Antibody Fv variants against a flagellar FlbD family protein

The target is a flagellar FlbD family protein from the bacterial candidate phyla, and the sequence may cover only one domain of it.

Target: MIKLTRLNNHPLVVNCDLIKSIENAPDTVLTLVTGDKIIVRESTEQILERVIEFRRAVLAGLAPSPADLPTVASPAPPAAVKDGDLS

Starting Fv: VH: QVQLVQSGAEVKKPGASVKVSCKASGYNFTTGSINWVRQATGQGLEWMGGMSLSTGRIGYAQKFQGRVTMTTNTAISTAYMELSSLRSEDTAVYYCVRGSLPFSGGYYYYKYDPWGQGTLVTVSS VL: QSVLTQPPSASGTPGQRVTISCSGSSSNIGRYGVSWYQQLPGTAPKLLIYSNNKRASGVPDRFSGSKSGTSASLAIGGLQSEDEADYYCAADAGGAFPSLVFGGGTRLTVL

Structure prediction before any mutation:
């Protein structure tokens, strides 16, 4: 799921697995696999960046984002904490 | 045409902080990322972290986690890197560099250009 | 201690072809490819090659890159005195945000 912006500035969340194509004409138009078209403010480059960042987050493991991780309650990894972690 | 211009050299004492600025021009600053790379004299390049301008996601290298903060002011197309609790081994040239995806869409690999001119930070007593 | 391994030096004579190697792993070069940077003394790094073998704008075609598995090579044909510089390979090392790792650099001397 990625966050985009409609032309009226209303937020939109899109399932990026359902995007068939992205075109500039002159606004950015998403064509979904259903044939539905959505016009957004983001550029093709921005949408591609968001899709890739989302997929990297999913693949980076199944841990929450760093903002979601508890700052205190993480189990200590065995002994590895000492190596090179002096900064 | 795309250009990153950094703030001037700084001299700091151990324990202080430094904040380096990186002003972008010639492209849409809300695209791509700004990354920070440092180089101690006569040494290699070391990535410190970066920020996506498209999503606001930040990644810090583990070595700098807890000491580095990366922020932006999009109104003036400027990124900042702040490094705290400075030590003599933090003496280095600090670079900002733009990360982006090539436009043709067939490439998922990030491209890193241009680089800022570098900012010398000297940490000495 | 660089994540990517490069020879510390290389040399050649004008007109010669030289290559600079870069050794990584399946988690970086193998998955995300390689890029190459030239650093002239006292200057910022300059992108030469991205996406394994794509030349950056303004880079002469005597610079070429290649990748084989987890290793990469930068080739400089028709060597010129202006090519005397430090050369770094770099790769994405994965993670939710693209983490960037560098080779230790290769000092190229033009004899």
């Amino acid at each position: 799921m990625i966050k985009l912006t409609r032309l009226n500035n209303h937020p939109l969340v899109v399932n990026c697995d359902l995007i068939k194509s992205i075109e500039n004409a002159p606004d950015t138009v998403l064509t979904l696999v259903t044939g539905d078209k959505i016009i957004v403010r983001e550029s093709t480059e921005q949408i591609l960046e968001r899709v890739i960042e989302f997929r990297r987050a999913v693949l980076a493991g199944l841990a929450p984002s760093p903002a979601d991780l508890p700052t205190v309650a993480s189990p200590a990894p065995p002994a590895a904490v000492k190596d090179g972690d002096l900064s | 045409q795309v250009q990153l211009v950094q703030s001037g050299a700084e001299v700091k004492k151990p324990g202080a902080s430094v904040k380096v600025s990186c002003k972008a021009s010639g492209y849409n600053f809300t695209t791509g990322s700004i990354n920070w790379v440092r180089q101690a004299t006569g040494q290699g390049l070391e990535w410190m972290g970066g920020m996506s301008l498209s999503t606001g996601r930040i990644g810090y290298a583990q070595k700098f986690q807890g000491r580095v903060t990366m922020t932006t002011n999009t109104a003036i197309s400027t990124a900042y890197m702040e490094l705290s609790s400075l030590r003599s081994e933090d003496t280095a040239v600090y670079y900002c560099v733009r990360g982006s995806l090539p436009f043709s869409g067939g490439y998922y690999y990030y491209k890193y250009d241009p680089w800022g001119q570098g900012t010398l930070v000297t940490v000495s007593s | 201690q660089s994540v990517l391994t490069q020879p510390p030096s290389a040399s050649g004579t004008p007109g010669q072809r030289v290559t600079i190697s870069c050794s990584g792993s399946s988690s970086n070069i193998g998955r995300y490819g390689v890029s190459w940077y030239q650093q002239l003394p006292g200057t910022a790094p300059k992108l030469l090659i991205y996406s394994n073998n794509k030349r950056a704008s303004g880079v002469p075609d005597r610079f070429s890159g290649s990748k084989s598995g987890t290793s990469a090579s930068l080739a400089i044909g028709g060597l010129q005195s202006e090519d005397e510089a430090d050369y770094y390979c770099a790769a994405d090392a994965g993670g939710a945000f693209p983490s960037l790792v560098f080779g230790g650099g290769t000092r190229l001397t033009v004899l």

The starting site is a helical stretch from target E45 to R56. The heavy chain meets E45, Q46, E49, R50, I52 and E53, a mostly polar and charged surface, while the light chain gathers around R56. Antibody residues are labelled heavy-chain or light-chain and numbered sequentially along each chain; other residues are the target's. All structures and binding outcomes here are computational predictions, and none has been measured. Each variant is built on the incumbent, the best design so far, and compared with it.

1. Heavy-chain T30V, G32A and G105D come with light-chain G94S. Heavy-chain T30 hydrogen-bonds to target Q46 through both side chain and backbone, and heavy-chain G105 has no lasting contact. The backbones of heavy-chain G32 and light-chain G94 bond to E49 and R56, respectively. The result is a large predicted loss, and the starting design stays. No reliable binding geometry emerges. Removing the threonine hydroxyl or crowding the glycine positions could be responsible, but the effects cannot be separated.

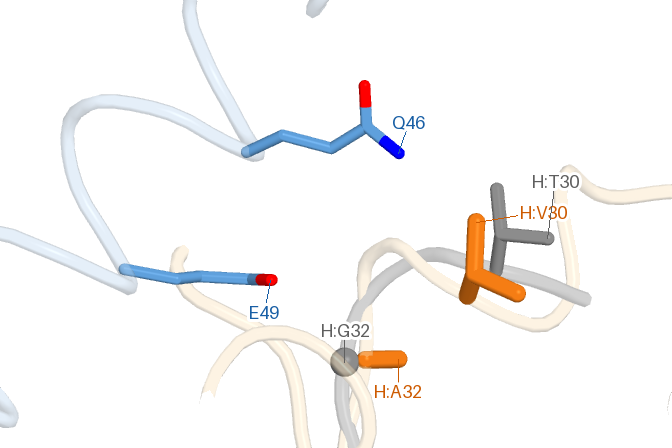
Heavy-chain T30V and G32A on the earlier pose near target Q46 and E49, with old side chains gray, new ones orange and target residues blue. These views use one predicted model apiece and draw its polar contacts as dashes; some don't hold up in repeat predictions, and the text doesn't count them.

2. Light-chain Y32D replaces a CDR-L1 tyrosine that lies against target R56. The variant underperforms in silico and is dropped. Its placement on the target is uncertain. Although aspartate could in principle pair with arginine, the broad aromatic ring probably supports R56 in a way that a short carboxylate cannot.

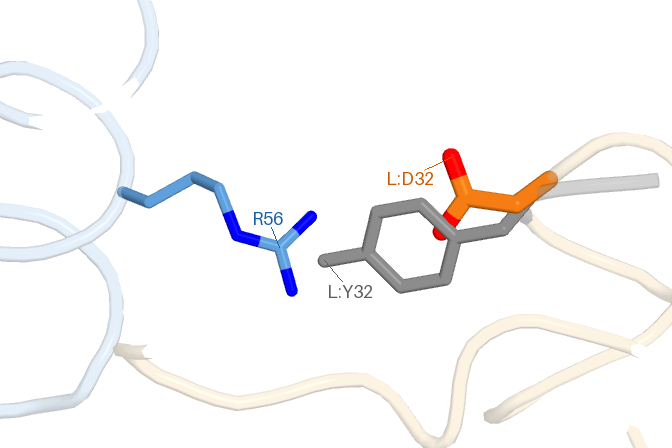
Light-chain Y32D beside target R56, laid onto the earlier pose.

3. Heavy-chain T31D and R57Y join light-chain Y32T and G95S. Heavy-chain T31 rests against target E45 and Q46, and heavy-chain R57 grazes E53 and A57. Light-chain Y32 and G95 meet R56 through packing and a backbone hydrogen bond, respectively. This combination underperforms the incumbent by a wide margin in silico, leaving no dependable complex to inspect. An acid beside E45 and a disturbed setting for R56 are both plausible causes.

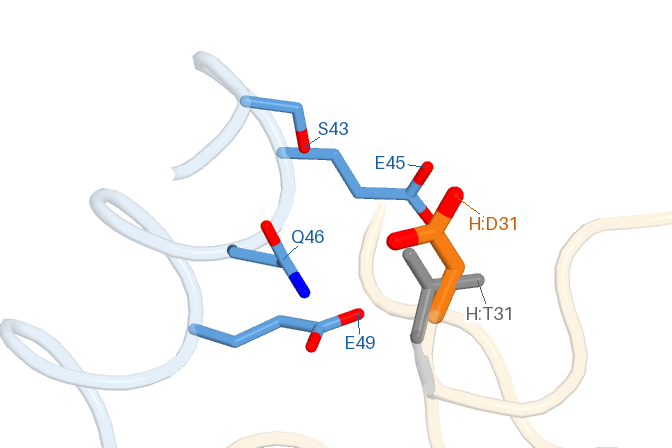
Heavy-chain T31D on the earlier pose, with target S43, E45, Q46 and E49.

4. The mutations are heavy-chain T55D, F103L, Y108L and Y110T. The threonine contacts target R50 and hydrogen-bonds to E53. The aromatic residues, in order, touch E45, lean on I52, and brush I52 and E53. A large predicted loss rules the set out. With no trustworthy pose, the explanation is tentative: aspartate may repel E53, and the smaller CDR-H3 side chains may cover less of the helix.

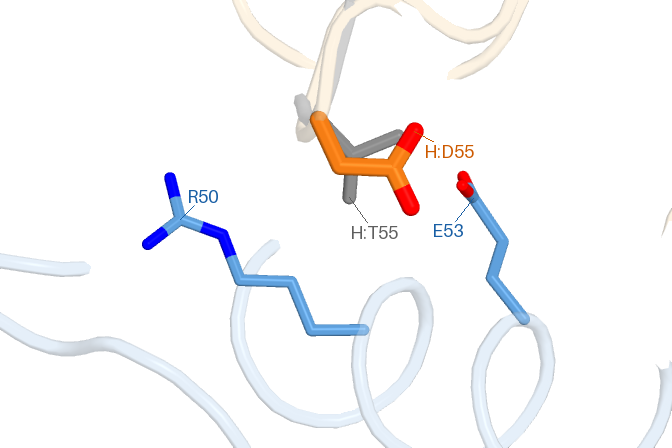
Heavy-chain T55D near target R50 and E53, on the earlier pose.

5. This variant carries heavy-chain T30N, T31V, I58L and P102V. Heavy-chain T30 hydrogen-bonds to target Q46, heavy-chain T31 touches E45 and Q46, and the other two have no persistent contact. It outperforms the starting design in silico and becomes the incumbent, with all four mutations kept. In a shifted pose, the asparagine retains only the backbone bond to Q46, and heavy-chain V31 sits against E45. Heavy-chain S54 and T55 lose their packing with E49 and E53, respectively. These contacts do not explain the gain, and no single mutation can claim it.

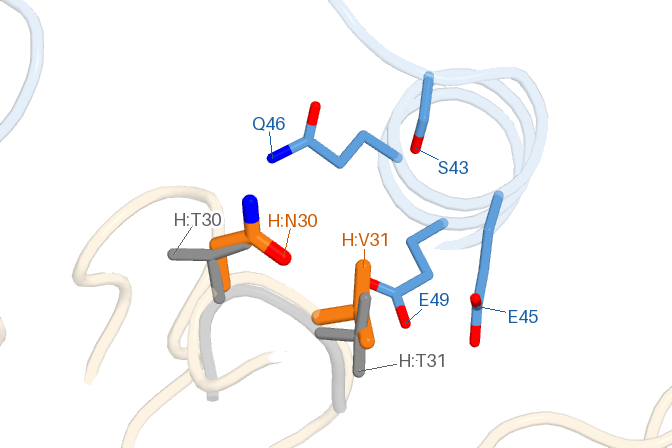
Heavy-chain T31V and T30N in the new pose, with target S43, E45, Q46 and E49.

6. Light-chain P98D changes a CDR-L3 proline that rests against target R56. The predicted loss is large, so proline stays. The variant cannot be placed with confidence. Proline offers both a nonpolar surface and a restrained backbone, and a negative charge apparently does not make up for their removal.

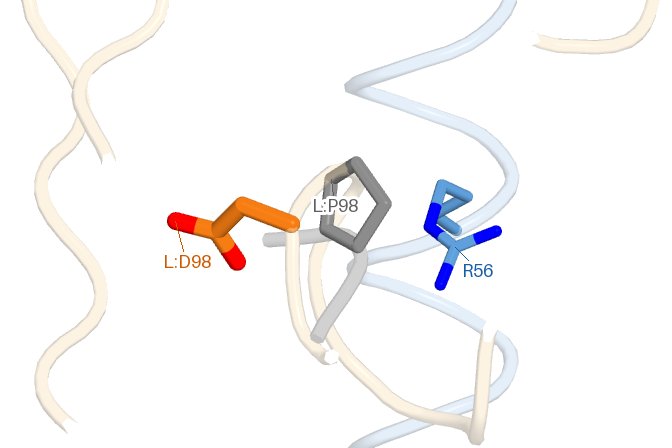
Light-chain P98D and target R56, shown on the earlier pose.

7. Heavy-chain S54N, F103I and Y107G accompany light-chain Y32R. In the incumbent, heavy-chain S54 hydrogen-bonds to target R50, light-chain Y32 lies against R56, and heavy-chain F103 and Y107 have no stable partner. The variant underperforms in silico and is set aside. It docks differently: the asparagine bonds to S43, while the isoleucine pairs backbones with I22 and packs against I22, T44 and L48. The new glycine and arginine hold no lasting contact. This alternative arrangement seems less favorable, but says little about any one mutation.

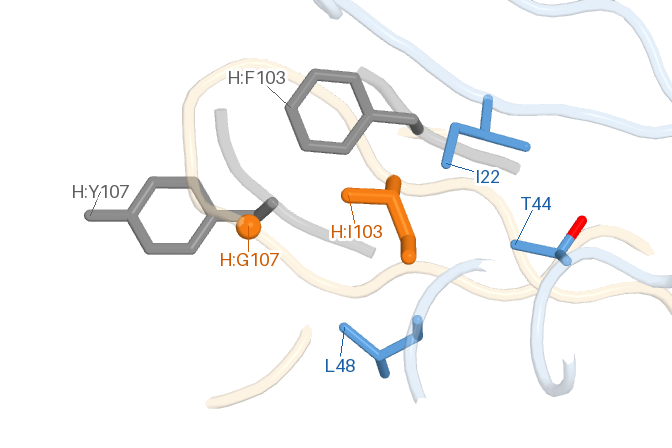
Heavy-chain F103I and Y107G in the new pose, with target I22, T44 and L48.

8. Heavy-chain T55G removes a CDR-H2 side chain that packs against target R50 and hydrogen-bonds to E53. The prediction is essentially unchanged, and the incumbent keeps its threonine. Glycine only skims R50, but heavy-chain R57 now settles against E53, which may compensate. The threonine's contacts thus look dispensable, hinting that any harm from heavy-chain T55D in variant 4 comes from the added acid.

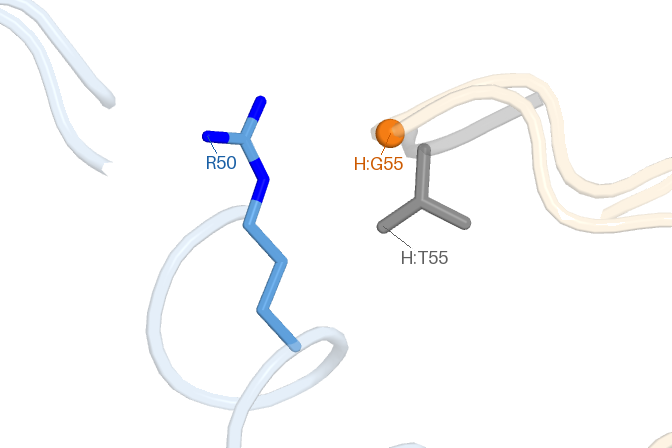
Heavy-chain T55G next to target R50 in the new pose.

9. Heavy-chain S54N now appears alone, replacing the CDR-H2 serine whose side chain and backbone hydrogen-bond to target R50. It brings a predicted gain and is carried forward. The pose shifts, and asparagine keeps the bonds to R50, adds others to E49 and the Q46 backbone, and packs against Q46 and R50. Its longer amide side chain, both donor and acceptor, probably suits bridging adjacent turns of the helix. The loss in variant 7 therefore seems to depend on the accompanying mutations.

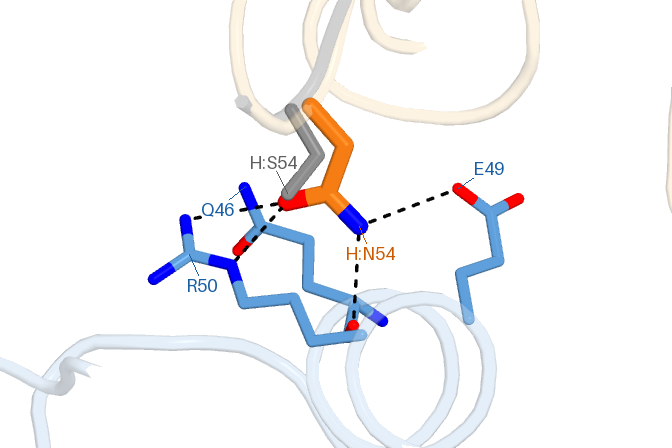
Heavy-chain S54N in the new pose, with target Q46, E49 and R50.

10. Light-chain D92Y replaces the CDR-L3 aspartate that forms a salt bridge with target R56. In silico, the variant falls far short, a large predicted loss that leaves the incumbent in place. No convincing pose remains. Tyrosine removes the countercharge and adds bulk where several light-chain residues converge, and either effect could unsettle the arginine.

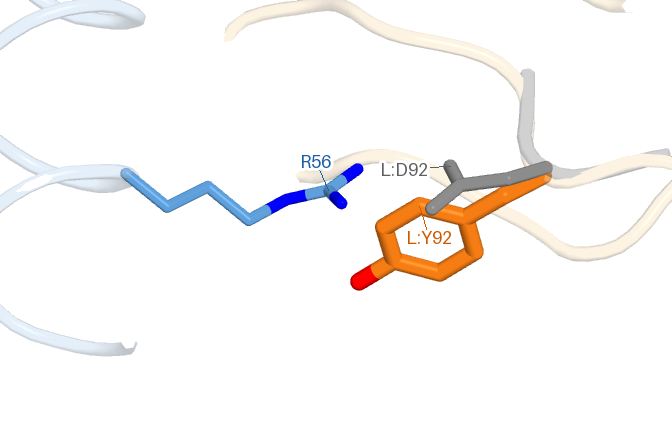
Light-chain D92Y laid onto the earlier pose beside target R56.

11. Heavy-chain V31D, N54S and R57Y are combined with light-chain D92R. Beforehand, the valine touches target E45 and Q46, the asparagine links Q46, E49 and R50, the arginine leans on E53, and the aspartate pairs with R56. The variant heavily underperforms in silico and is discarded. Its binding geometry is unresolved. Like charges would face each other at both E45 and R56, and the reversion to serine undoes the previous gain, so several penalties may add up.

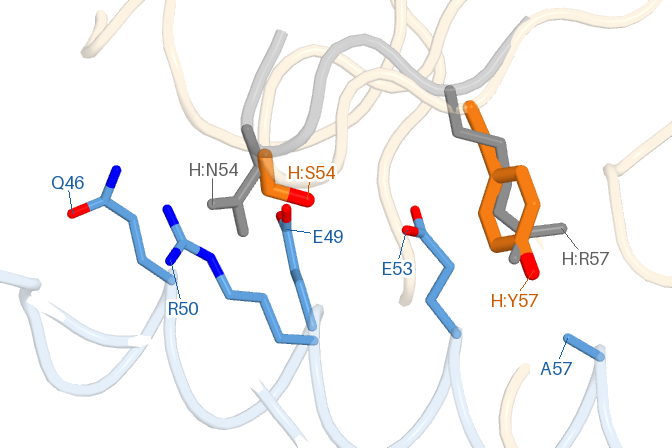
Heavy-chain N54S and R57Y on the earlier pose, with target Q46, E49, R50, E53 and A57.

12. Heavy-chain G32H puts a ring on a CDR-H1 position whose backbone hydrogen-bonds to target E49. A predicted loss follows, and glycine is retained. Histidine preserves that bond and also touches S87 at the target's C terminus, so the contacts alone do not account for the result. Crowding or backbone strain is possible at a position that otherwise carries no side chain.

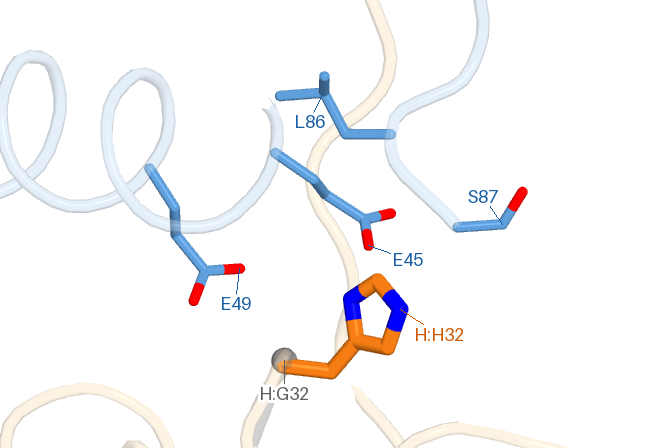
Heavy-chain G32H in the new pose, with target E45, E49, L86 and S87.

13. Heavy-chain S100K changes a CDR-H3 serine that has no consistent target contact. This variant outperforms the incumbent in silico and replaces it. Lysine packs against target D85, forms a salt bridge with it and hydrogen-bonds to S87. Nearby, heavy-chain V102 now touches G84 and heavy-chain F103 pairs backbones with G84, although heavy-chain N54 loses its backbone bond to R50. The long, positive side chain likely helps hold the acidic C-terminal tail alongside CDR-H3.

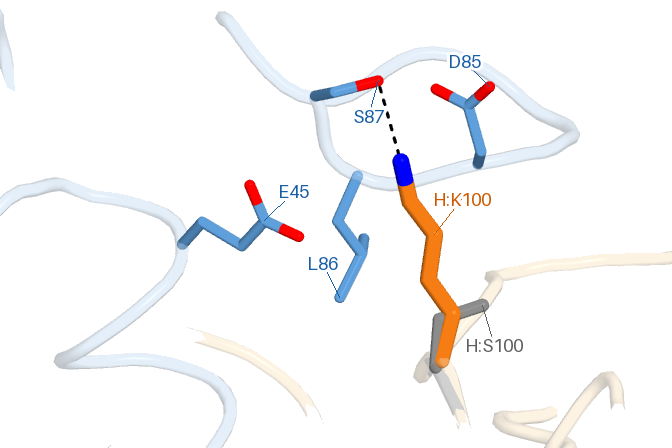
Heavy-chain S100K in the new pose, with target E45, D85, L86 and S87.

14. Heavy-chain R57D, F103T and Y110H come with light-chain D92Q. Heavy-chain R57 and light-chain D92 currently form salt bridges with target E53 and R56, respectively. The phenylalanine contacts V81 and the G84 backbone, while the tyrosine lightly touches I52 and R56. The outcome is a large predicted loss, and nothing is kept. No secure pose is found. Losing the charge partner of R56 would fit variant 10, though an acid facing E53 and reduced packing against V81 may also contribute.

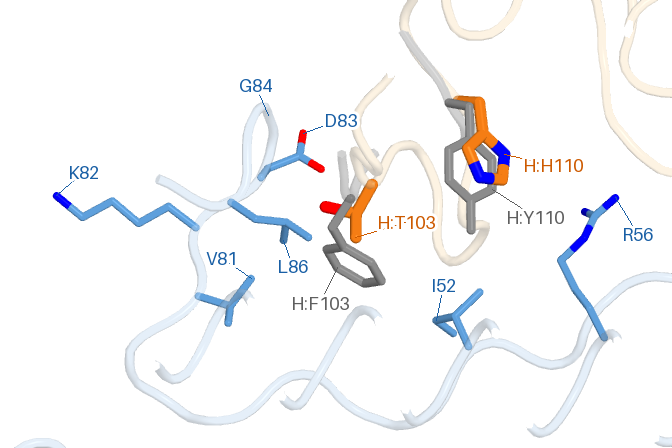
Heavy-chain F103T and Y110H on the earlier pose, with target residues including I52, R56, V81 and G84.

15. Heavy-chain K100H, S104R and Y110M are paired with light-chain R31E. In the incumbent, the lysine engages target D85 and S87, the serine backbone bonds to D83, and the tyrosine grazes I52 and R56. Light-chain R31 bonds to the L69 backbone and lies against L69 and T71. The variant underperforms sharply in silico and is rejected. It has no reliable placement. Histidine, shorter and mostly neutral, probably cannot sustain the D85 salt bridge, and glutamate cannot donate a hydrogen bond to L69, but neither change is tested alone.

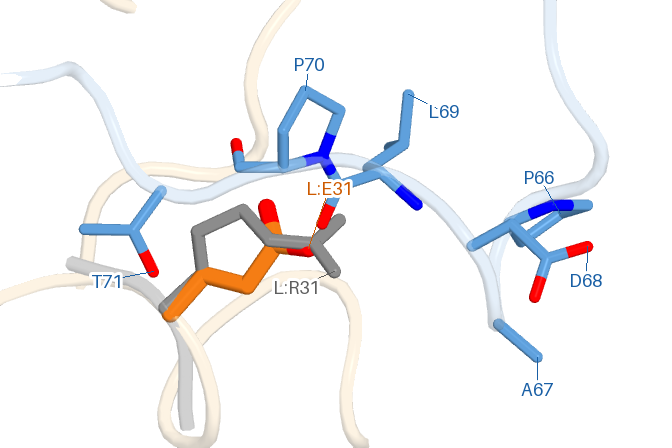
Light-chain R31E on the earlier pose, beside the target segment from P66 to T71.

16. Heavy-chain R57N replaces the CDR-H2 arginine that packs against target E53 and forms a salt bridge with it. The variant is about level with the incumbent in silico, so arginine remains. Asparagine still touches E53 and hydrogen-bonds to it. Elsewhere, heavy-chain V31 gains packing with Q46 and light-chain R31 loses packing with L69. A neutral polar partner for E53 appears sufficient here.

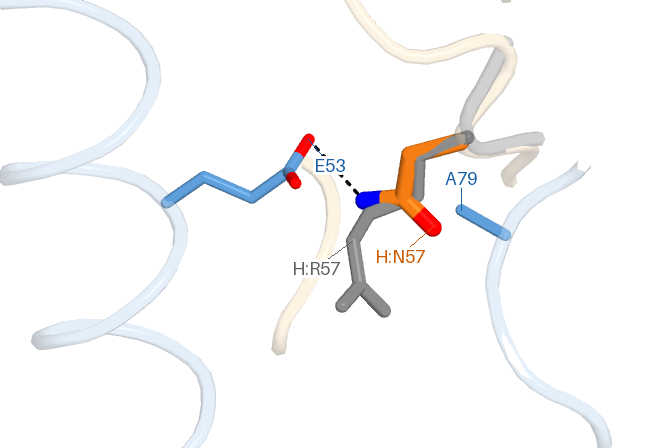
Heavy-chain R57N in the new pose, with target E53 and A79.

The best design overall is variant 13, which carries heavy-chain T30N, T31V, S54N, I58L, S100K and P102V with the original light chain. It represents a large predicted gain over the start, and its interface is modelled with moderate confidence.

Final Fv: VH: QVQLVQSGAEVKKPGASVKVSCKASGYNFNVGSINWVRQATGQGLEWMGGMSLNTGRLGYAQKFQGRVTMTTNTAISTAYMELSSLRSEDTAVYYCVRGKLVFSGGYYYYKYDPWGQGTLVTVSS VL: QSVLTQPPSASGTPGQRVTISCSGSSSNIGRYGVSWYQQLPGTAPKLLIYSNNKRASGVPDRFSGSKSGTSASLAIGGLQSEDEADYYCAADAGGAFPSLVFGGGTRLTVL

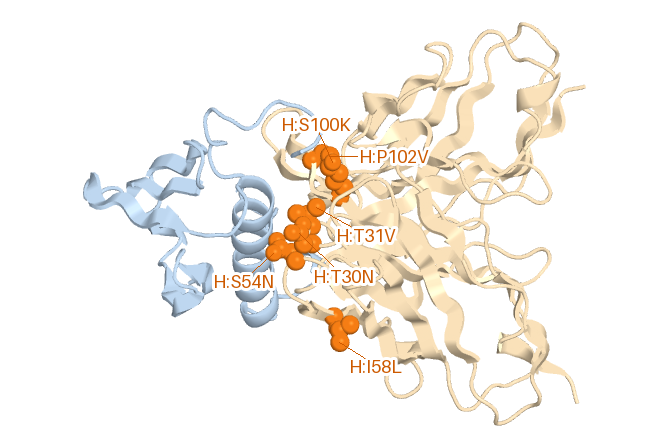
The whole final complex, with the target pale blue, the binder pale orange and side chains that differ from the start as orange spheres.

The predictions favor a binder that holds both the target's helix and its C-terminal tail. Around target R56, they favor an aromatic ring at light-chain Y32, an acid at light-chain D92 and proline at light-chain P98, each supported by a predicted loss when it alone is replaced. Light-chain G94 and G95 add backbone hydrogen bonds, although they are only varied alongside other positions.

In the heavy chain, the clearest preferences are an amide at heavy-chain N54, bridging target Q46, E49 and R50, and a long positive side chain at heavy-chain K100, reaching D85 and S87. Heavy-chain L101, F103 and Y108 supply modelled hydrophobic packing around I52, V81 and L86, with their individual importance untested. Heavy-chain N30, V31, L58 and V102 are favored as a group. There is some latitude near E53, where heavy-chain T55G and R57N are each tolerated.

The predictions argue against bulk at heavy-chain G32, against removing the acid that pairs with R56, and against trading that arginine's packing partners for more acids. More tentatively, since the evidence comes from combined mutations, they also disfavor acidic side chains facing target E45 or E53.